Nanobody variants against ammonia monooxygenase

The target is bacterial ammonia monooxygenase: MPKFSAVELSKIEDRKGMAFQCPGCGCAHFVQINPKFSPCWQFNGDVERPTVSPSILVKTRWADEHKVCHSFVKDGQIQFLGDCTHALAGKTVEIPDWED

The starting nanobody, numbered sequentially like the target, is: QVQLQESGGGLVQAGGSLRLSCTTSGFTIKYRIPSWFRQAPGEEREFVGAITGKPGSTYYADSVKGRFTISRDNAKNTFYLQMNSLKTEDTAVYYCAALQVLPEYINDPENYPYWGQGTQVTVSS

Structure prediction before any mutation:
Amino acid sequence: MPKFSAVELSKIEDRKGMAFQCPGCGCAHFVQINPKFSPCWQFNGDVERPTVSPSILVKTRWADEHKVCHSFVKDGQIQFLGDCTHALAGKTVEIPDWED
Amino acid sequence: QVQLQESGGGLVQAGGSLRLSCTTSGFTIKYRIPSWFRQAPGEEREFVGAITGKPGSTYYADSVKGRFTISRDNAKNTFYLQMNSLKTEDTAVYYCAALQVLPEYINDPENYPYWGQGTQVTVSS
Repeated sequence: MPKFSAVELSKIEDRKGMAFQCPGCGCAHFVQINPKFSPCWQFNGDVERPTVSPSILVKTRWADEHKVCHSFVKDGQIQFLGDCTHALAGKTVEIPDWED
Repeated sequence: QVQLQESGGGLVQAGGSLRLSCTTSGFTIKYRIPSWFRQAPGEEREFVGAITGKPGSTYYADSVKGRFTISRDNAKNTFYLQMNSLKTEDTAVYYCAALQVLPEYINDPENYPYWGQGTQVTVSS
């Protein structure tokens, strides 16, 4: 079962990339793989055992709070760095299978 | 085709409670970010709150924090806004919306590609 799914963001013209369900945040993250856009990640092309580089940093700003999800994705696993603001900070877990 | 439809709006006295529902079709809400906005007459659309799939991964506007609760039922493709201790200032058209991916600014309505048609909530004194 794939962990990464190809997506095109409907409000952003021609922006194509990959999405995966983040077990730390409980929602999908977008990984930009089109070099016309920035930032852009290197992706090994394996939706079953994805590897991307460099690390993925997602910041969500809300009121006076900043939520951070900072990770490396290698071989279908996600390694969360210690600066994550969610409960899986510092842990490595399997990326769940993508469900449409 | 993605569709979102609010229900449960109406007239309620201040201090009362009301529960809104948003029924969705054309996508699975499990991997989306269910969100609520509201718009009072003459005002811009205002973020009310959002929920991710993890417990404690909720976002609420300061004006509703502690009084409103967002929840979801992934099996029914439906999410909810429980509104307690309602105030006349809560009078607005309430919209459900959804995101596919987590943006930098969750409260910016321009980040949301899909919206419901709205349901009126009127809080009388």

All structures and effects on binding described here are computed predictions, not laboratory measurements.

The first step is Ile33Leu in the binder's CDR1, where isoleucine rests against target Cys27. Predicted affinity is much higher, and this becomes the running best. Leucine keeps Cys27 and also reaches target Trp62, so branching farther from the backbone may fit better, although contacts shift elsewhere too.

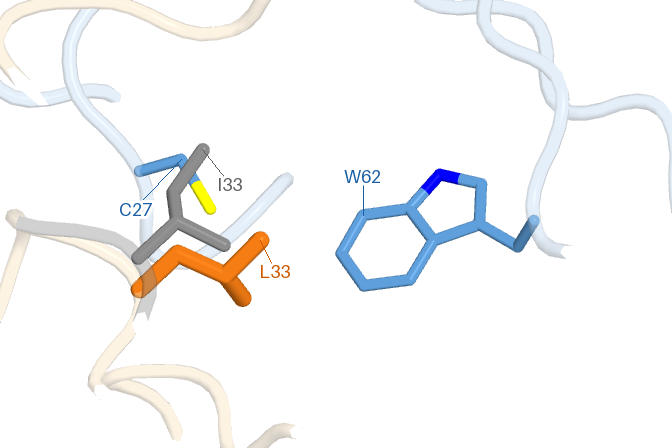
Ile33Leu beside Cys27 and Trp62, with the old side chain gray, the new one orange and target residues blue. The close-ups each come from a single predicted structure, whose polar contacts are dashed; the discussion ignores those that don't recur across predictions.

Next come Tyr31Pro in CDR1 and Asn107Arg in CDR3. The tyrosine lies against target Gln21, Gly26 and Cys27 and pairs backbones with Ala28, while the asparagine hydrogen-bonds to the target's Ala63 backbone. Predicted affinity is much lower. The variant cannot be placed reliably; proline's missing amide hydrogen could matter, but either change may be responsible.

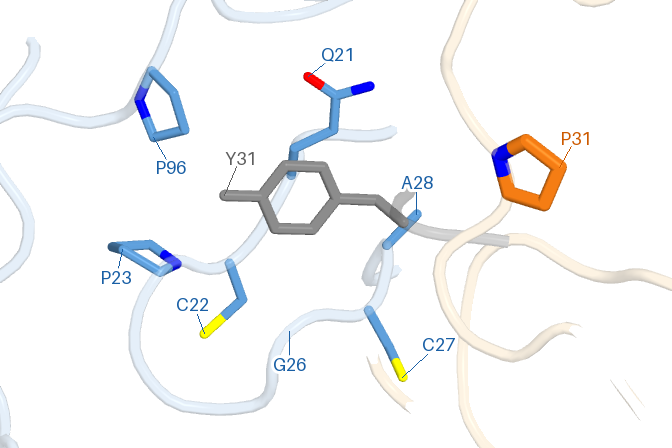
Tyr31Pro, laid onto the earlier pose, near target Gln21, Gly26, Cys27 and Ala28.

Leu102Val shortens a CDR3 side chain touching target Cys27, His29, Thr60 and Trp62. This gives lower predicted affinity. Valine keeps the backbone hydrogen bond to target Ala28 but loses Trp62, suggesting that leucine's reach matters.

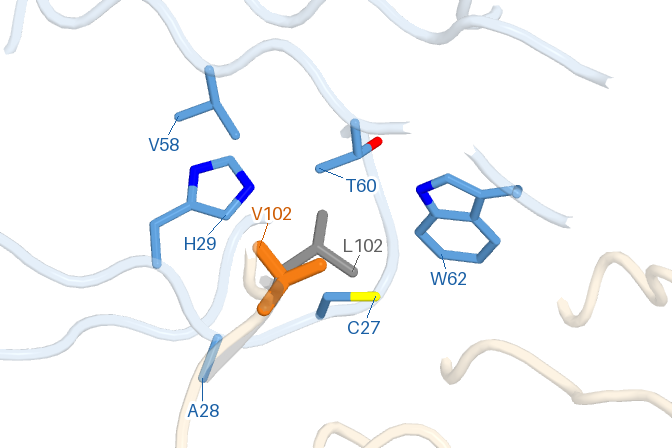
Leu102Val among target Cys27, His29, Thr60 and Trp62.

Tyr31Asn replaces the ring beside target Gln21, while Ile106Asn alters a CDR3 residue lying on target Trp62. Together they leave predicted affinity far lower. Asn31 trades the ring's contacts for a hydrogen bond to the target's Glu99 backbone, and Asn106 still meets Trp62. Lost nonpolar surface at either site could be the cost.

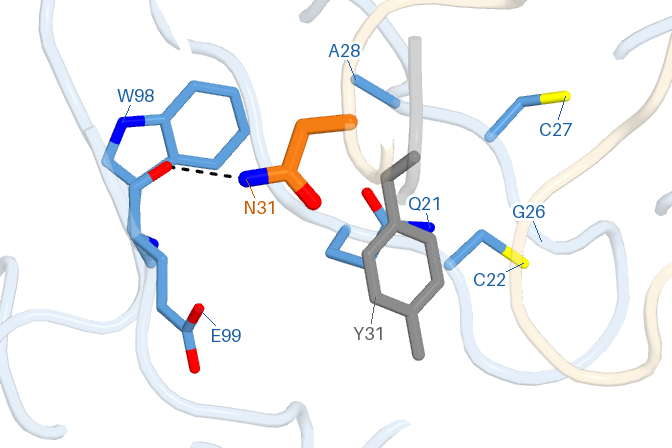
Tyr31Asn with target Gln21, Gly26, Cys27 and Glu99.

The next step pairs Phe27Ile in CDR1 with Gln100Leu in CDR3. The phenylalanine grazes target Asp100; the glutamine touches target Leu9 and hydrogen-bonds to the Glu8 backbone. Predicted affinity is higher, and both changes carry forward. Ile27 remains peripheral, whereas Leu100 settles against target Val7 and Leu9. That hydrophobic match is a plausible reason, though it is not tested alone.

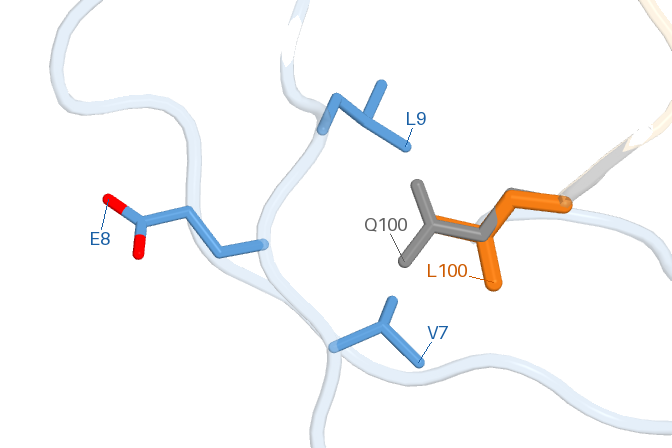
Gln100Leu beside target Val7, Glu8 and Leu9.

Tyr31Trp enlarges the ring against target Gln21, Gly26 and Cys27, and Pro55Glu alters a CDR2 residue with no persistent target contact. The pair has higher predicted affinity and joins the running best. Trp31 spreads across target Gln21, Cys22, Pro23, Gly26, Pro96 and Glu99, hydrogen-bonding to Glu99, which also gains a salt bridge from binder Lys30. Glu55 stays unengaged, so the broad indole is the likelier contributor.

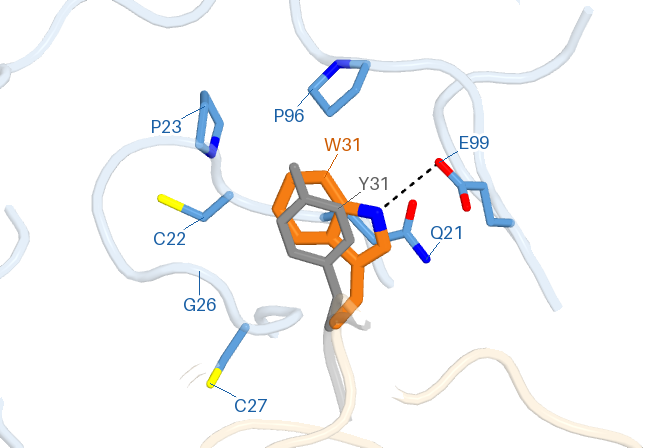
Tyr31Trp among target Gln21, Pro23, Pro96 and Glu99.

In CDR1, Gly26Met adds a side chain where the binder only brushes target Asp100, and Trp31Tyr removes the indole spanning target Gln21, Pro96 and Glu99. Predicted affinity comes out much lower. Met26 finds no lasting partner, Tyr31 touches only target Gln21 and Gly26, and binder Lys30 loses its salt bridge. The smaller footprint probably hurts, as might losing glycine's flexibility.

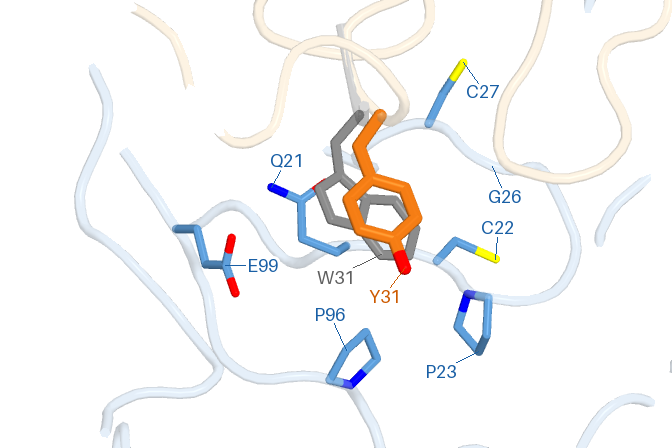
Trp31Tyr with target Gln21, Gly26, Pro96 and Glu99.

Ile27Phe restores the ring at the fringe of target Asp100, while Trp31Phe replaces the indole bonded to target Glu99. Here predicted affinity is lower. Phe27 hardly engages, and Phe31 reaches only target Gln21 and Gly26, with binder Lys30 again losing its bridge. This points toward tryptophan's size and hydrogen bond without isolating them.

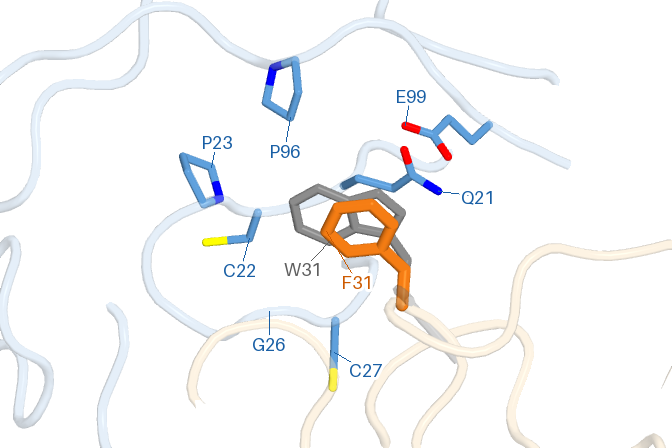
Trp31Phe beside target Gln21, Gly26 and Glu99.

Thr28His and Val101Phe follow. The CDR1 threonine hydrogen-bonds to the backbone of target Asp100, and the CDR3 valine nestles among target Leu9, Ala28, His29 and Phe30. The result is far lower predicted affinity. His28 retains a bond to Asp100 and Phe101 adds target Val7 and Ala19, but binder Trp31 and Arg32 lose hydrogen bonds to target Glu99. The added bulk may displace CDR1.

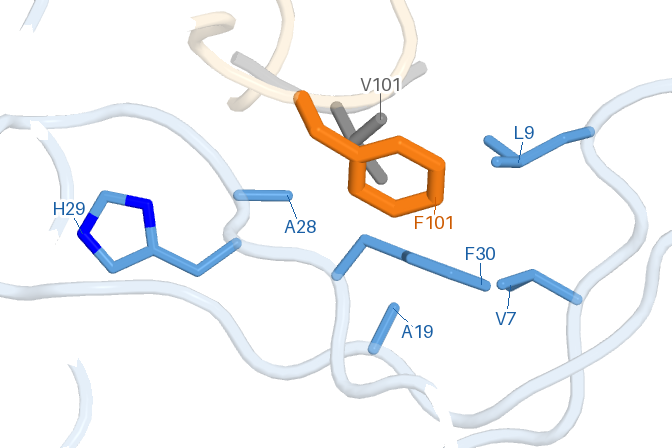
Val101Phe among target Val7, Leu9, Ala19 and Phe30.

Leu100Arg puts a charge where the binder meets target Val7, and Ile106Leu reshapes the side chain on target Trp62. Predicted affinity is much lower than for the running best. Arg100 makes only glancing contacts, while Leu106 touches target Thr60 and Trp62. Arginine probably suits the nonpolar patch poorly.

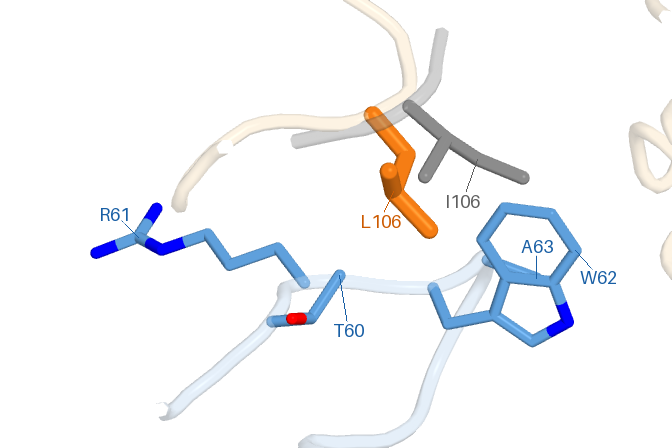
Ile106Leu with target Thr60, Arg61 and Trp62.

Trp31Ser and Leu102Asn replace, respectively, the indole over target Pro23 and Pro96 and the leucine against target Cys25, Cys27, His29, Thr60 and Trp62. Predicted affinity ends up far lower. No dependable binding arrangement emerges, so the cost of stripping two large nonpolar contacts can only be inferred.

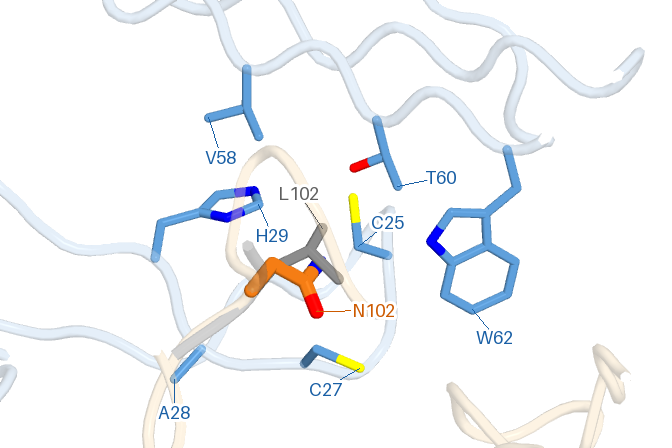
Leu102Asn near target Cys27, His29, Thr60 and Trp62.

Ile106Leu now comes alone, at the residue that leans on target Trp62 and pairs backbones with Arg61. Its predicted affinity is lower. Leucine keeps both interactions and adds target Thr60, but binder Thr52 loses Trp62 and binder Tyr59 loses its hydrogen bond to target Lys67. The different branching may unsettle these neighbors. The larger drop when it was paired with Leu100Arg suggests that arginine carried its own penalty.

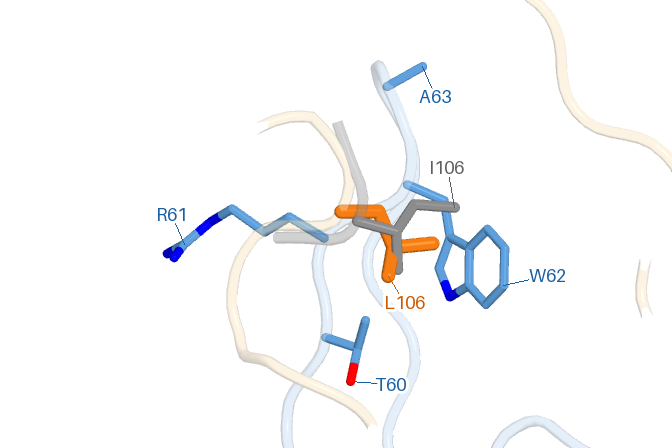
Ile106Leu beside target Thr60, Arg61, Trp62 and Ala63.

Val101Leu adds one carbon amid target Leu9, Ala28, His29 and Phe30. Predicted affinity is far lower. Leucine touches the same residues, so local contacts do not explain this. Hydrogen bonds to the backbones of target Glu99 and Arg61 disappear elsewhere, perhaps because a snug site cannot take the extra volume without shifting the binder.

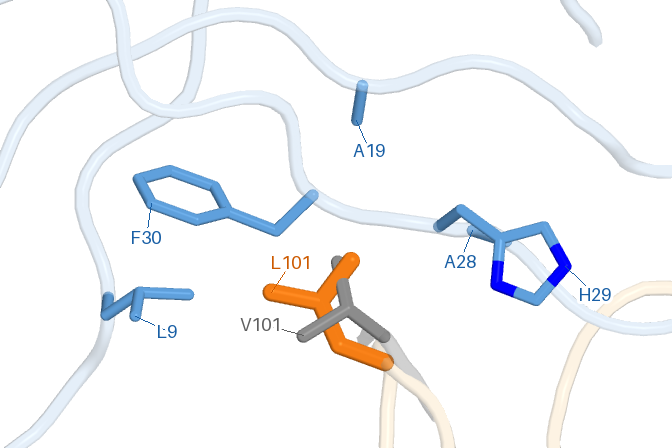
Val101Leu among target Leu9, Ala28, His29 and Phe30.

Trp31Tyr, at the indole covering target Pro23 and Pro96, is next combined with Leu33Val, at the leucine touching target Cys27 and Trp62. Much lower predicted affinity follows. Val33 keeps both partners, and Tyr31 holds target Gln21 and the Glu99 hydrogen bond but misses the prolines. That bond seems insufficient when both side chains shrink.

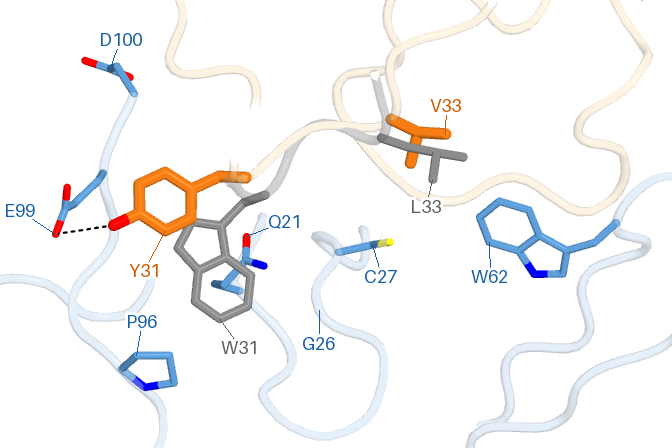
Trp31Tyr and Leu33Val with target Gln21, Cys27, Trp62 and Glu99.

Ile106Glu makes the side chain on target Trp62 acidic, and predicted affinity is much lower. Glutamate touches target Thr60 and Trp62 but forms no salt bridge with neighboring Arg61, and binder Pro103 loses its backbone bond to Thr60. Partly burying an unpaired charge is the likely penalty.

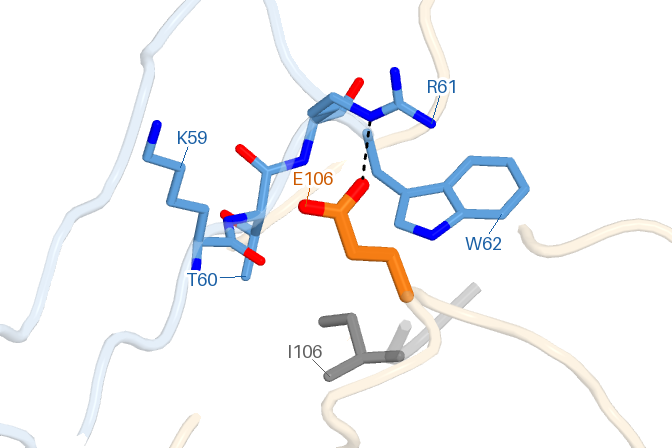
Ile106Glu, with the old binder laid onto the new pose, near target Thr60, Arg61 and Trp62.

Tyr59Asn in CDR2 comes with Asn111Gln in CDR3. The tyrosine lies along target Trp62, Glu65 and Lys67 and hydrogen-bonds to the lysine; Asn111 has no stable target partner. For this pair, predicted affinity is far lower. Asn59 touches Trp62 and bonds to its backbone but loses the other two, while Gln111 stays unengaged, making the missing ring the likelier cause.

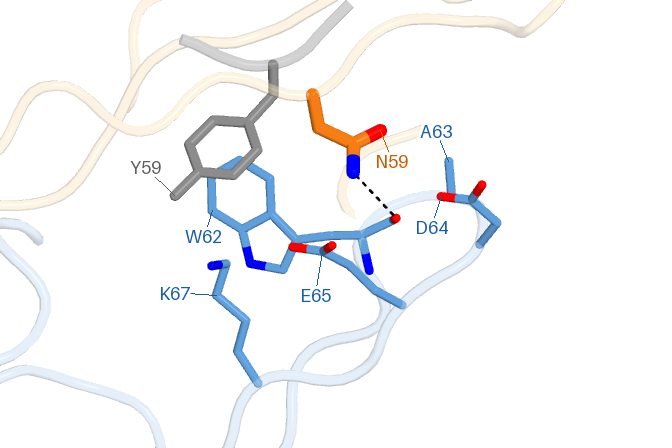
Tyr59Asn beside target Trp62, Glu65 and Lys67.

Arg32Phe replaces a CDR1 residue hydrogen-bonded to the target's Glu99 backbone, and Tyr105Asp replaces a CDR3 ring resting on target Arg61. Predicted affinity is much lower. Phe32 makes no consistent contact, while Asp105 gains a salt bridge to Arg61, which apparently cannot make up for the lost arginine, the lost ring, or both.

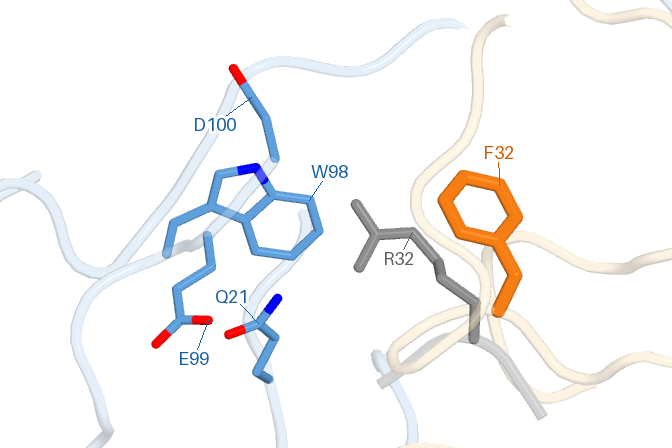
Arg32Phe near target Trp98, Glu99 and Asp100.

The best design overall carries Phe27Ile, Tyr31Trp, Ile33Leu, Pro55Glu and Gln100Leu, and its predicted affinity is much higher than that of the start: QVQLQESGGGLVQAGGSLRLSCTTSGITIKWRLPSWFRQAPGEEREFVGAITGKEGSTYYADSVKGRFTISRDNAKNTFYLQMNSLKTEDTAVYYCAALLVLPEYINDPENYPYWGQGTQVTVSS

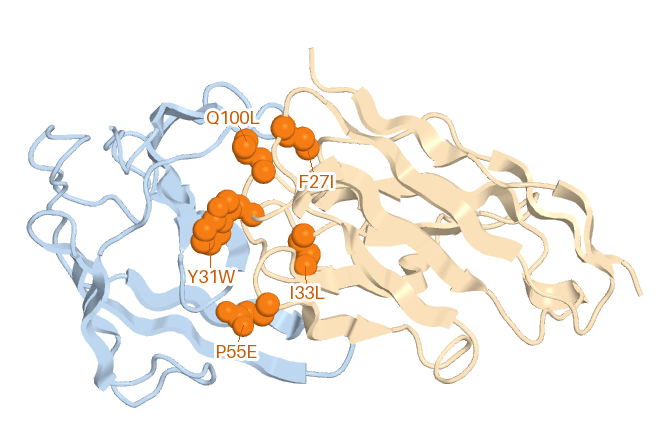
The final complex, with the target pale blue, the binder pale orange and side chains that differ from the start as orange spheres.

Against this target, the predictions favor closely fitted nonpolar side chains supported by backbone hydrogen bonds. The clearest preferences, from single changes, are binder Leu33 and Leu102 spanning target Cys27 and Trp62, Ile106 on that same tryptophan, and a compact Val101 against target Leu9 and Phe30. Paired changes also support binder Trp31 across the target's Pro23, Pro96 and Glu99, Leu100 on target Val7, and Tyr59 along target Trp62 and Lys67. Around these, binder Thr28, Lys30 and Arg32 provide polar contacts to the target's acidic tail, while the CDR3 backbone bonds to target Ala28, Thr60 and Arg61.

In the binder, the predictions argue against enlarging position 101, shortening 102 or making 106 acidic and, less directly, against smaller residues at 31 and 59 or arginine at 100. Shape appears to matter more than added contacts, since even conservative swaps that keep all their partners can give lower predicted affinity.